Side-chain changes in a minibinder against a NifU-family protein

The surface covered by this 72-residue minibinder combined exposed methionines and tyrosines, cysteine-bearing loops and scattered charges. It belonged to a NifU-family FeS assembly protein of the SUF system from Thermotogales. Every structure and binding outcome below was computed, and none came from measurement.

Target sequence: MIYSEFIMDYSKLKKFHGKIENAHKVEEGKNLSCGDEVTLYFLFDGDKIVDVKFEGHGCAISQASTNAMIEQIIGKTKEEAMQIMKNAENMMLGKEFDENILGPIVNFYDVKNYPMRVKCFLLPWKTLELALKSEG

Starting binder: PPLEMLEFLLGEVAHFANSGDVDAEALFAEQYQVADELPKKFSSPEFKRRFKEMMAEVNRIVGEYLRRKPAQ

Predicted complex (target, then binder):
Amino acid sequence: MIYSEFIMDYSKLKKFHGKIENAHKVEEGKNLSCGDEVTLYFLFDGDKIVDVKFEGHGCAISQASTNAMIEQIIGKTKEEAMQIMKNAENMMLGKEFDENILGPIVNFYDVKNYPMRVKCFLLPWKTLELALKSEG
Amino acid sequence: PPLEMLEFLLGEVAHFANSGDVDAEALFAEQYQVADELPKKFSSPEFKRRFKEMMAEVNRIVGEYLRRKPAQ
């Protein structure tokens, strides 16, 4: 079932919602299939992601995915966050992925069975990829 | 909780119906597939009543969306 308790709970989280004043990186992402938008705000200390917040308008899946992503990547290096992102993408594509690297993100597994919602799940992750790969 | 799932499903249909530049028909179709699964898992009298109420509202929202969509 796509609306698990995990997804419903994470779609309602508010602690990561907002802006970061003087953020080191700001990245926007848009999902043209469902109209969802996210803006990610990052603080870095060297290679470590120290804080992340977001704003945007989104469906339950994109909101839950964004909150779960932020919770997972805070305290990680940029490289570790990219590794988590690649595994999340692989999970949606039916490719090999590492459950230990994903941790709680594995709770989104059933989203892959709903093709229209896969992009909702991936929106924050693709936005993260752009943020971490862009030239400073 | 099954009643919260009904509220989520209805909220998602309303969200897609109000997402301006998006063709929501495929999104609605997935929501109907989700809705079709719920009576297979939950069957209390309160759930059945609330499910019928939720589906009536879903059908109203989707119907209104479809009547407006063909205008060019």
């Amino acid at each position: 079932m796509i609306y698990s308790e995990f997804i419903m709970d994470y779609s309602k989280l508010k602690k990561f919602h907002g802006k970061i004043e003087n953020a080191h990186k700001v990245e926007e992402g848009k999902n043209l299939s469902c109209g969802d938008e996210v803006t990610l705000y990052f603080l870095f200390d060297g290679d470590k992601i120290v804080d992340v917040k977001f704003e945007g308008h989104g469906c339950a899946i994109s909101q839950a995915s964004t909150n779960a992503m932020i919770e997972q990547i805070i305290g990680k290096t940029k490289e570790e966050a990219m590794q988590i992102m690649k595994n999340a993408e692989n999970m949606m594509l039916g490719k090999e992925f590492d459950e230990n690297i994903l941790g709680p993100i594995v709770n989104f597994y059933d989203v892959k069975n709903y093709p229209m919602r896969v992009k909702c799940f991936l929106l924050p992750w693709k936005t993260l990829e752009l943020a971490l790969k862009s030239e400073g | 909780p099954p009643l919260e799932m009904l509220e989520f499903l209805l909220g998602e249909v309303a969200h897609f119906a109000n997402s301006g530049d998006v063709d929501a028909e495929a999104l609605f179709a997935e929501q109907y597939q989700v809705a079709d699964e719920l009576p297979k898992k939950f069957s209390s009298p309160e759930f059945k009543r609330r499910f019928k109420e939720m589906m009536a509202e879903v059908n109203r929202i989707v119907g209104e969306y479809l009547r407006r969509k063909p205008a060019q």

The binder's first helix lay across target Met8, Cys59 and Ala60, and the following loop passed target Ser33 and Cys34. Its second helix met the target's N-terminus, Tyr114 and Met116. Both helices reached target Tyr3 and Arg117. Each mutant was made from, and compared with, the best design so far.

1. Changing phenylalanine 16 to leucine in the first helix was disfavored by the calculation. The ring had rested against target Cys59 and Arg117, whereas leucine only grazed the arginine. Binder Glu12 also lost its bonds to target Tyr3 and Arg117, suggesting that the ring supported this polar network.

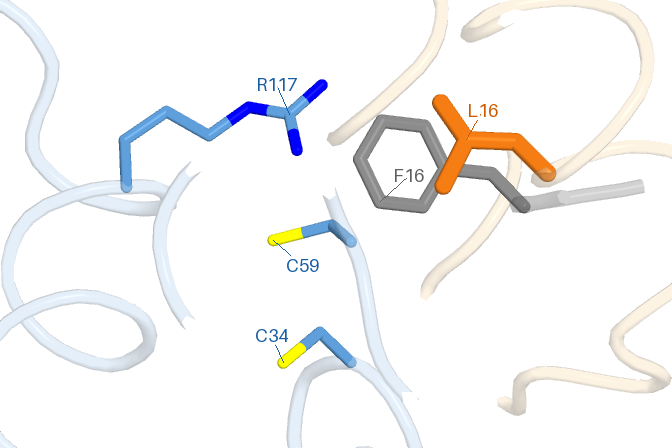
Phenylalanine 16 to leucine, with the old side chain gray, the new one orange, and target Cys34, Cys59 and Arg117 blue. Each close-up shows one of several predicted models, with close polar atoms joined by dashes; only those that persist from model to model count as bonds in the text.

2. Glutamate 30 to proline, in the second helix, scored below the starting design. Proline touched target Ile2, Tyr114 and Arg117 but could not reproduce glutamate's hydrogen bond to the backbone of target Met116. That loss, perhaps with helix strain, may have outweighed the new contacts.

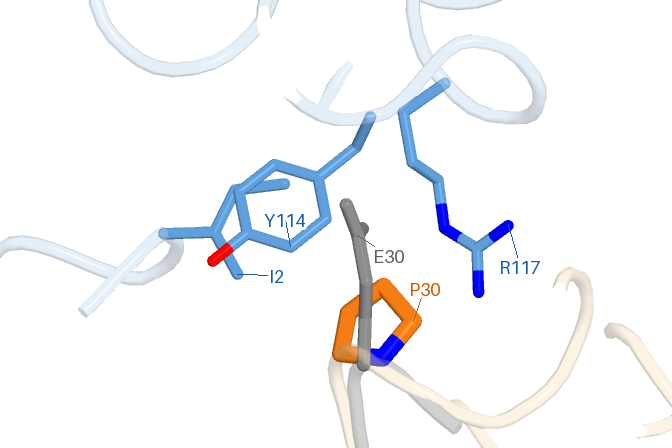
Glutamate 30 to proline near target Ile2, Tyr114 and Arg117, with the old binder laid onto the new pose.

3. Glutamate 4 to phenylalanine, early in the first helix, was predicted to be deleterious. The ring touched target Met8 and Lys12, but apparently did not make up for the lost salt bridge to that lysine.

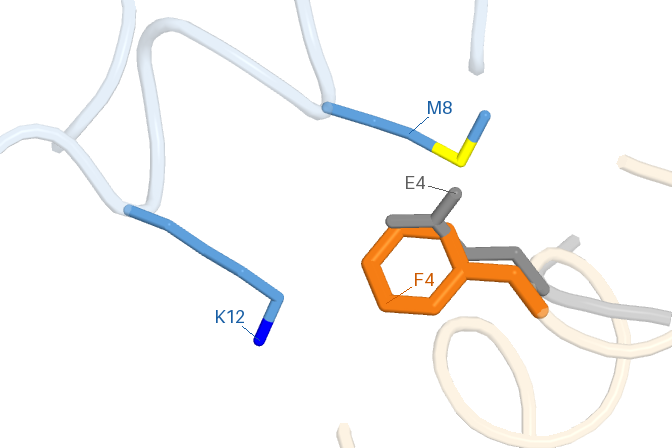
Glutamate 4 to phenylalanine beside target Met8 and Lys12.

4. Aspartate 21 to alanine, in the connecting loop, was strongly favored by the calculation and carried forward. Aspartate had made no lasting contact, while alanine settled against target Cys34. Binder Phe16 also reached that cysteine, and binder His15 bonded to its backbone. A small, uncharged residue probably let the loop fit more closely.

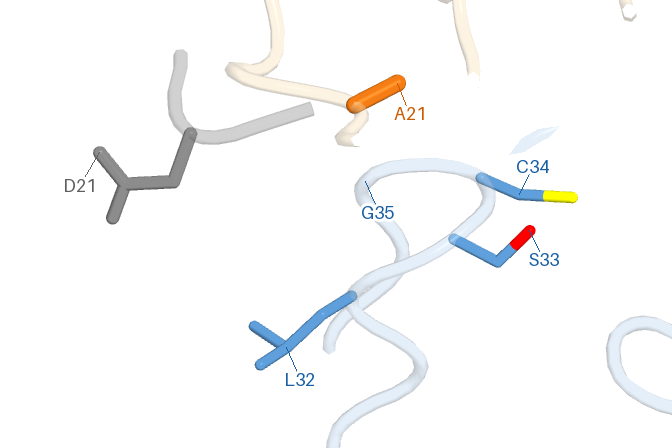
Aspartate 21 to alanine near target Leu32 through Gly35, with the old binder laid onto the new pose.

5. A mutant combining alanine 21 to isoleucine with alanine 26 to leucine scored far below the best design so far. Isoleucine touched target Ser33, Cys34 and Gly35, and leucine, in the second helix, kept contact with target Met116. However, binder Ser19 and Val22 lost hydrogen bonds to the target backbone. Crowding of the loop was plausible, although the changes were not separated.

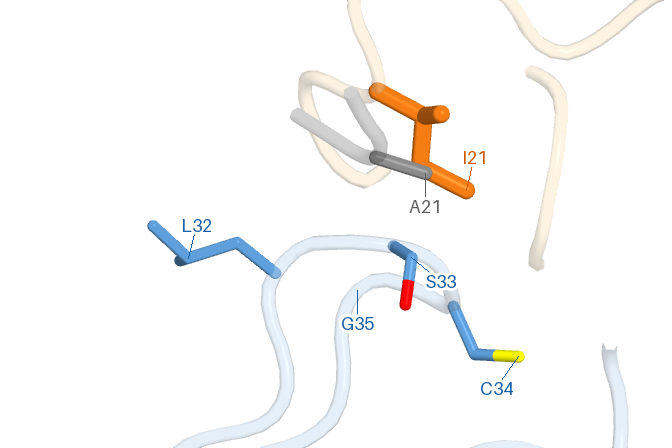
Alanine 21 to isoleucine beside target Leu32 through Gly35.

6. Together, leucine 9 to serine and glutamine 31 to methionine were disfavored. These positions met target Tyr3 from the first and second helices. Serine hardly reached it, and methionine kept contact without glutamine's hydrogen bond, so either loss could have mattered.

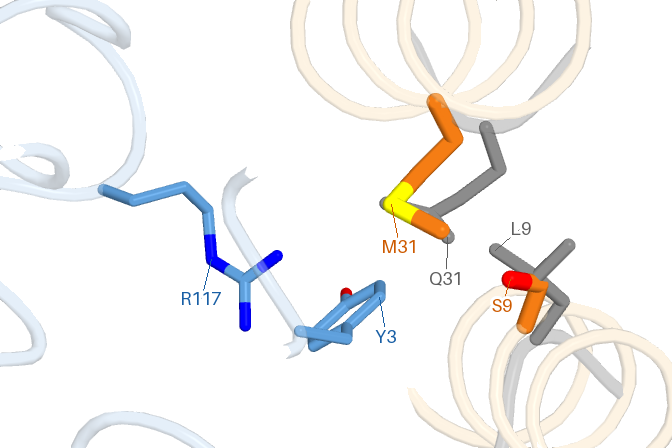
Leucine 9 to serine and glutamine 31 to methionine near target Tyr3 and Arg117.

7. Phenylalanine 8 to arginine, in the first helix, was predicted to be highly deleterious. The ring had occupied a patch formed by target Met8, Ser11, Lys12 and Ala60. The mutant could not be placed reliably, possibly because a flexible cation suited neither the nonpolar surface nor the nearby lysine.

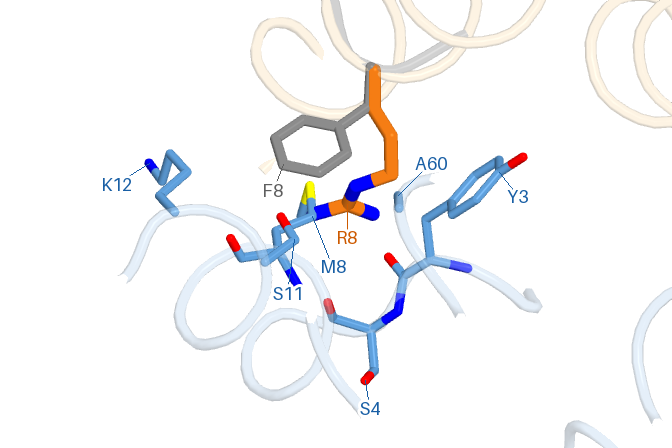
Phenylalanine 8 to arginine, laid onto the earlier pose near target Met8, Ser11, Lys12 and Ala60.

8. The calculation strongly disfavored alanine 21 to leucine. Contact with target Cys34 remained, but binder Ser19 and Val22 lost their hydrogen bonds to the backbone of target Cys34 and Leu32, respectively. Bulk at this position alone thus seemed enough to disturb the loop.

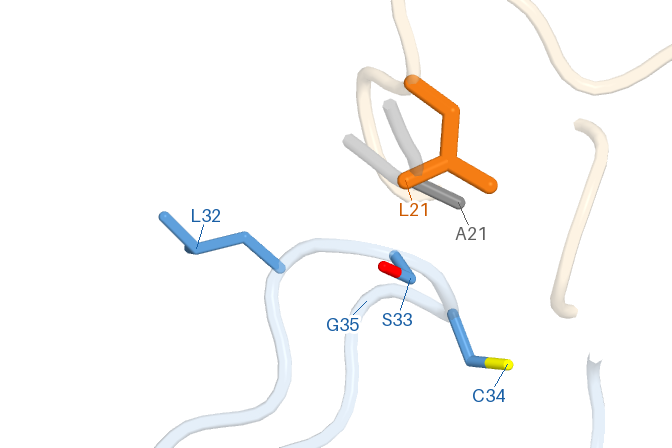
Alanine 21 to leucine beside target Leu32 through Gly35.

9. Glutamate 12 to glycine, in the first helix, scored far below the best design so far. Glutamate had formed a salt bridge with target Arg117 and hydrogen bonds to target Tyr3 and the Ala60 backbone. Without it no dependable binding mode emerged, suggesting that the carboxylate anchored the helix.

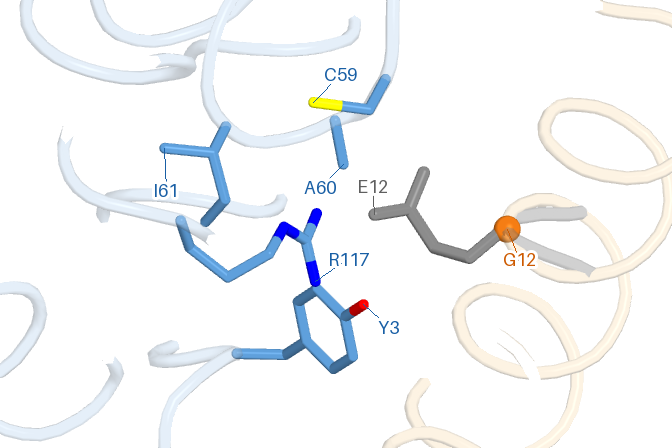
Glutamate 12 to glycine, laid onto the earlier pose near target Tyr3, Ala60 and Arg117.

10. Proline 1 to lysine, at the binder's N-terminus, was predicted to be neutral and was not kept. Proline had leaned on target Glu5. Lysine merely brushed target Glu5 and Met8, forming no salt bridge despite its complementary charge.

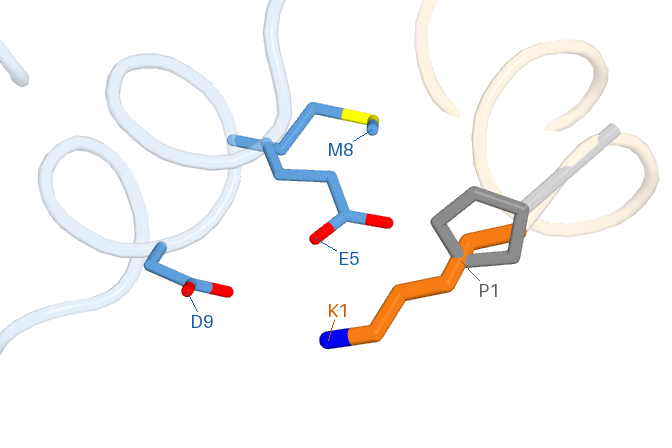
Proline 1 to lysine near target Glu5, Met8 and Asp9.

11. Leucine 38 to methionine, in the second helix, was predicted to be beneficial and was retained. Both residues touched target Met1, which flexible methionine may have fitted better. Binder Glu30 shifted from target Arg117 to Met116, but it had also done so in the disfavored sixth mutant, so the contacts did not clearly explain the gain.

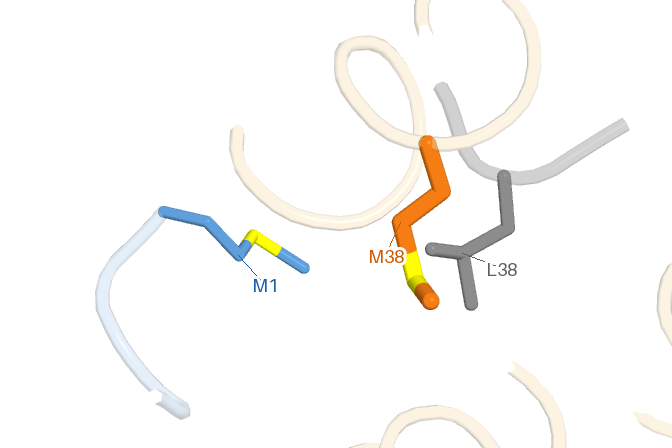
Leucine 38 to methionine beside target Met1.

12. Changing glutamate 37 to tyrosine in the second helix was disfavored. Glutamate had hydrogen-bonded to target Tyr114, while the new ring found no steady partner. An acceptor for the target's hydroxyl seemed more useful here than another aromatic group.

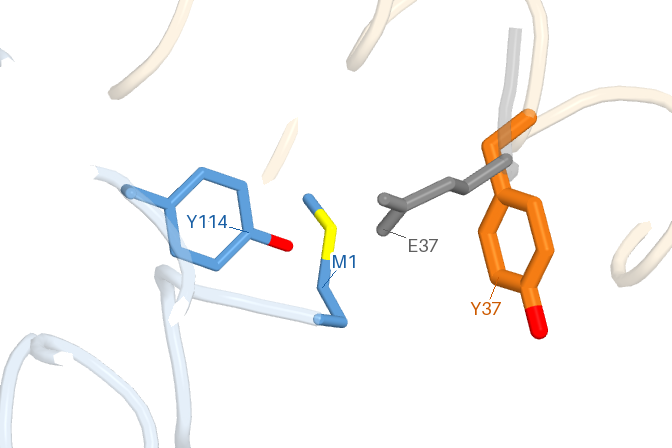
Glutamate 37 to tyrosine near target Met1 and Tyr114.

13. Glutamate 12 to glycine, now in the binder carrying Met38, was strongly disfavored once more. It removed the links to target Arg117 and the Ala60 backbone, and the binder's placement again became uncertain. Glycine may also have loosened the helix.

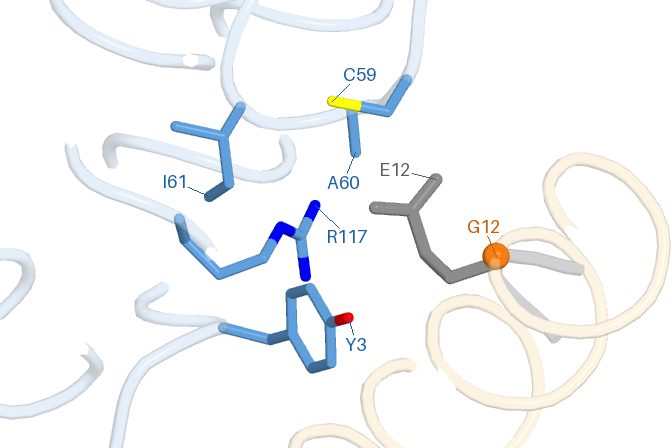
Glutamate 12 to glycine, laid onto the earlier pose beside target Cys59, Ala60 and Arg117.

14. Valine 34 to glutamate, in the second helix, scored far below the best design so far. Valine had nestled among target Met1, Ile2, Tyr3 and Tyr114. Glutamate bonded to the backbone of target Ile2 but lost both tyrosines, and its charge was probably costly in such nonpolar surroundings.

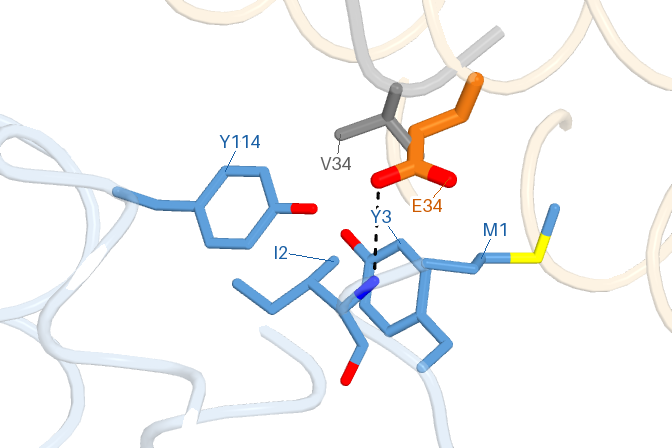
Valine 34 to glutamate among target Met1, Ile2, Tyr3 and Tyr114.

15. Valine 62 to isoleucine scored about level with the best design so far and was not adopted. Neither side chain made sustained contact with the target from this position in the third helix.

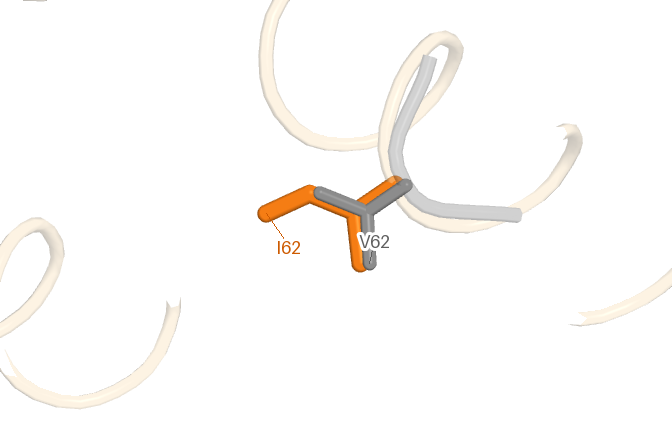
Valine 62 to isoleucine, with no target residue close enough to be drawn.

16. Serine 19 to glutamine, in the loop, was predicted to be deleterious. A hydrogen bond to the backbone of target Cys34 gave way to bonds with target Asp36 and the Gly35 backbone. The position of the bond apparently mattered more than the addition of polar partners.

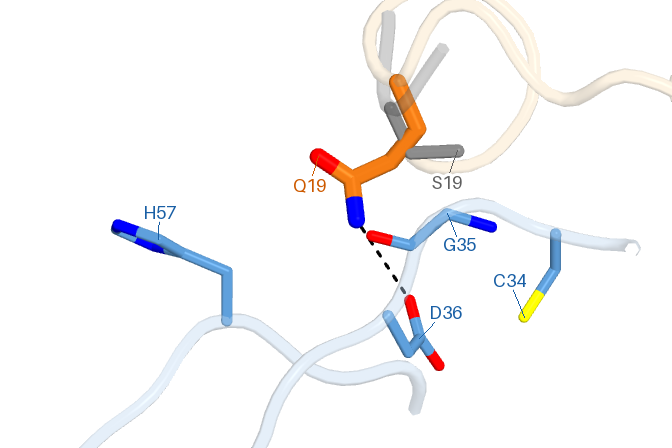
Serine 19 to glutamine near target Cys34, Gly35 and Asp36.

17. The calculation heavily disfavored glutamate 30 to tryptophan. Glutamate had lain against target Tyr114 and Met116, bonding to the latter's backbone, and the mutant yielded no trustworthy complex. Like proline, tryptophan lacked a side-chain acceptor, which may explain both results.

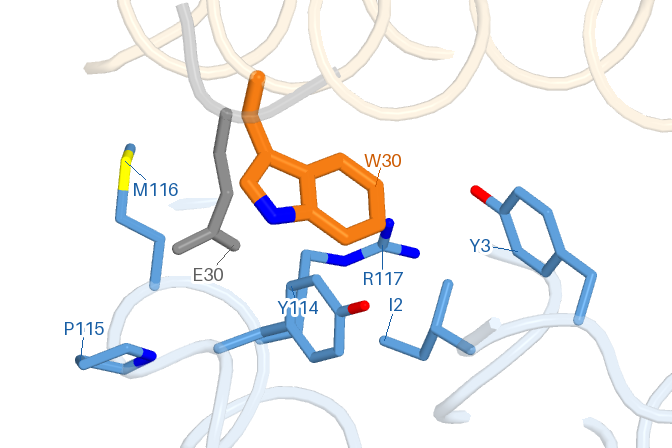
Glutamate 30 to tryptophan near target Tyr114, Met116 and Arg117.

18. Histidine 15 to leucine, in the first helix, was predicted to be severely deleterious. Histidine had covered target Gly58 and hydrogen-bonded to target Asp36 and the Cys59 backbone. Leucine held no contact, and binder Phe16 and Ser19 lost contacts too, suggesting that the polar ring positioned its neighbors.

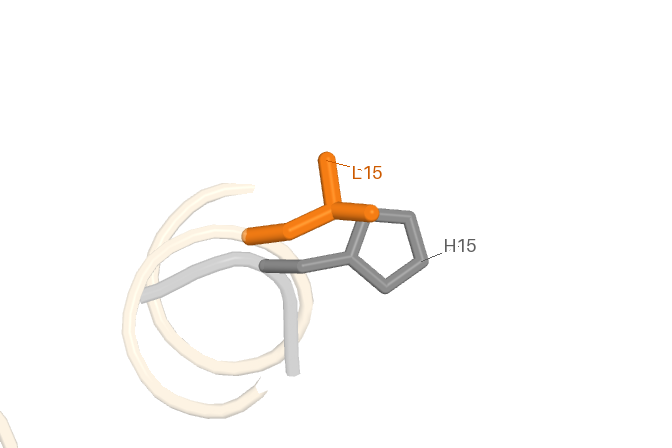
Histidine 15 to leucine, with the old binder laid onto the new pose and no target residue near enough to be drawn.

19. A mutant pairing proline 1 to glycine with glutamate 12 to aspartate scored above the best design so far and was kept. The glycine backbone hydrogen-bonded to target Glu5. The shorter acid preserved the links to target Ala60 and Arg117 and regained a hydrogen bond to target Tyr3. Either change, or both, could have produced the gain.

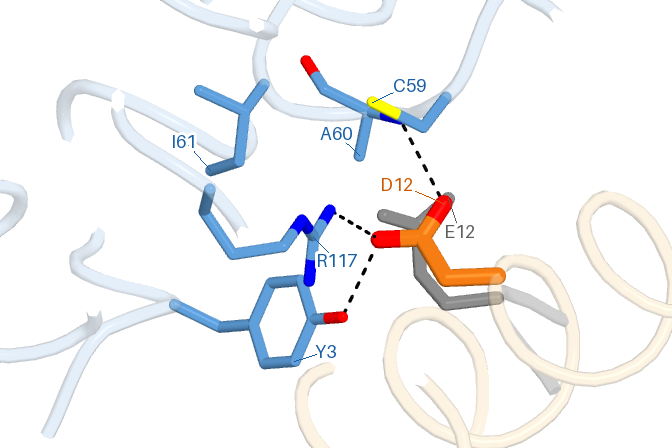
Glutamate 12 to aspartate near target Tyr3, Ala60 and Arg117.

The best design overall carried Gly1, Asp12, Ala21 and Met38. It scored far above the start, and its interface was predicted with confidence.

Final binder: GPLEMLEFLLGDVAHFANSGAVDAEALFAEQYQVADEMPKKFSSPEFKRRFKEMMAEVNRIVGEYLRRKPAQ

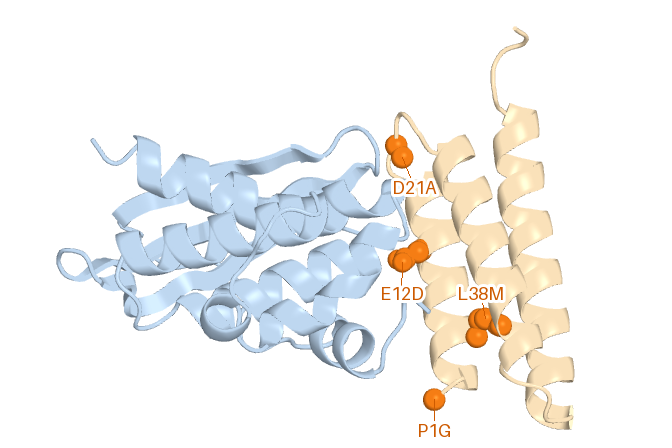
The final complex, with the target pale blue, the binder pale orange and the side chains that differ from the start as orange spheres.

Against this target, the predictions favored a polar center with nonpolar flanks. At the center were an acid at binder position 12, facing target Arg117 and the Ala60 backbone, and histidine at 15, facing target Asp36 and Cys59. Around them, the preferred binder residues were phenylalanine at 8 and 16, valine at 34 and methionine at 38, with glutamates at 4, 30 and 37 to meet target Lys12, the Met116 backbone and Tyr114. In the binder loop, serine at 19 and alanine at 21 suited a close approach to target Cys34. The predictions argued against enlarging those loop residues, placing charge at 8 or 34, and trading hydrogen-bonding side chains for hydrophobic bulk.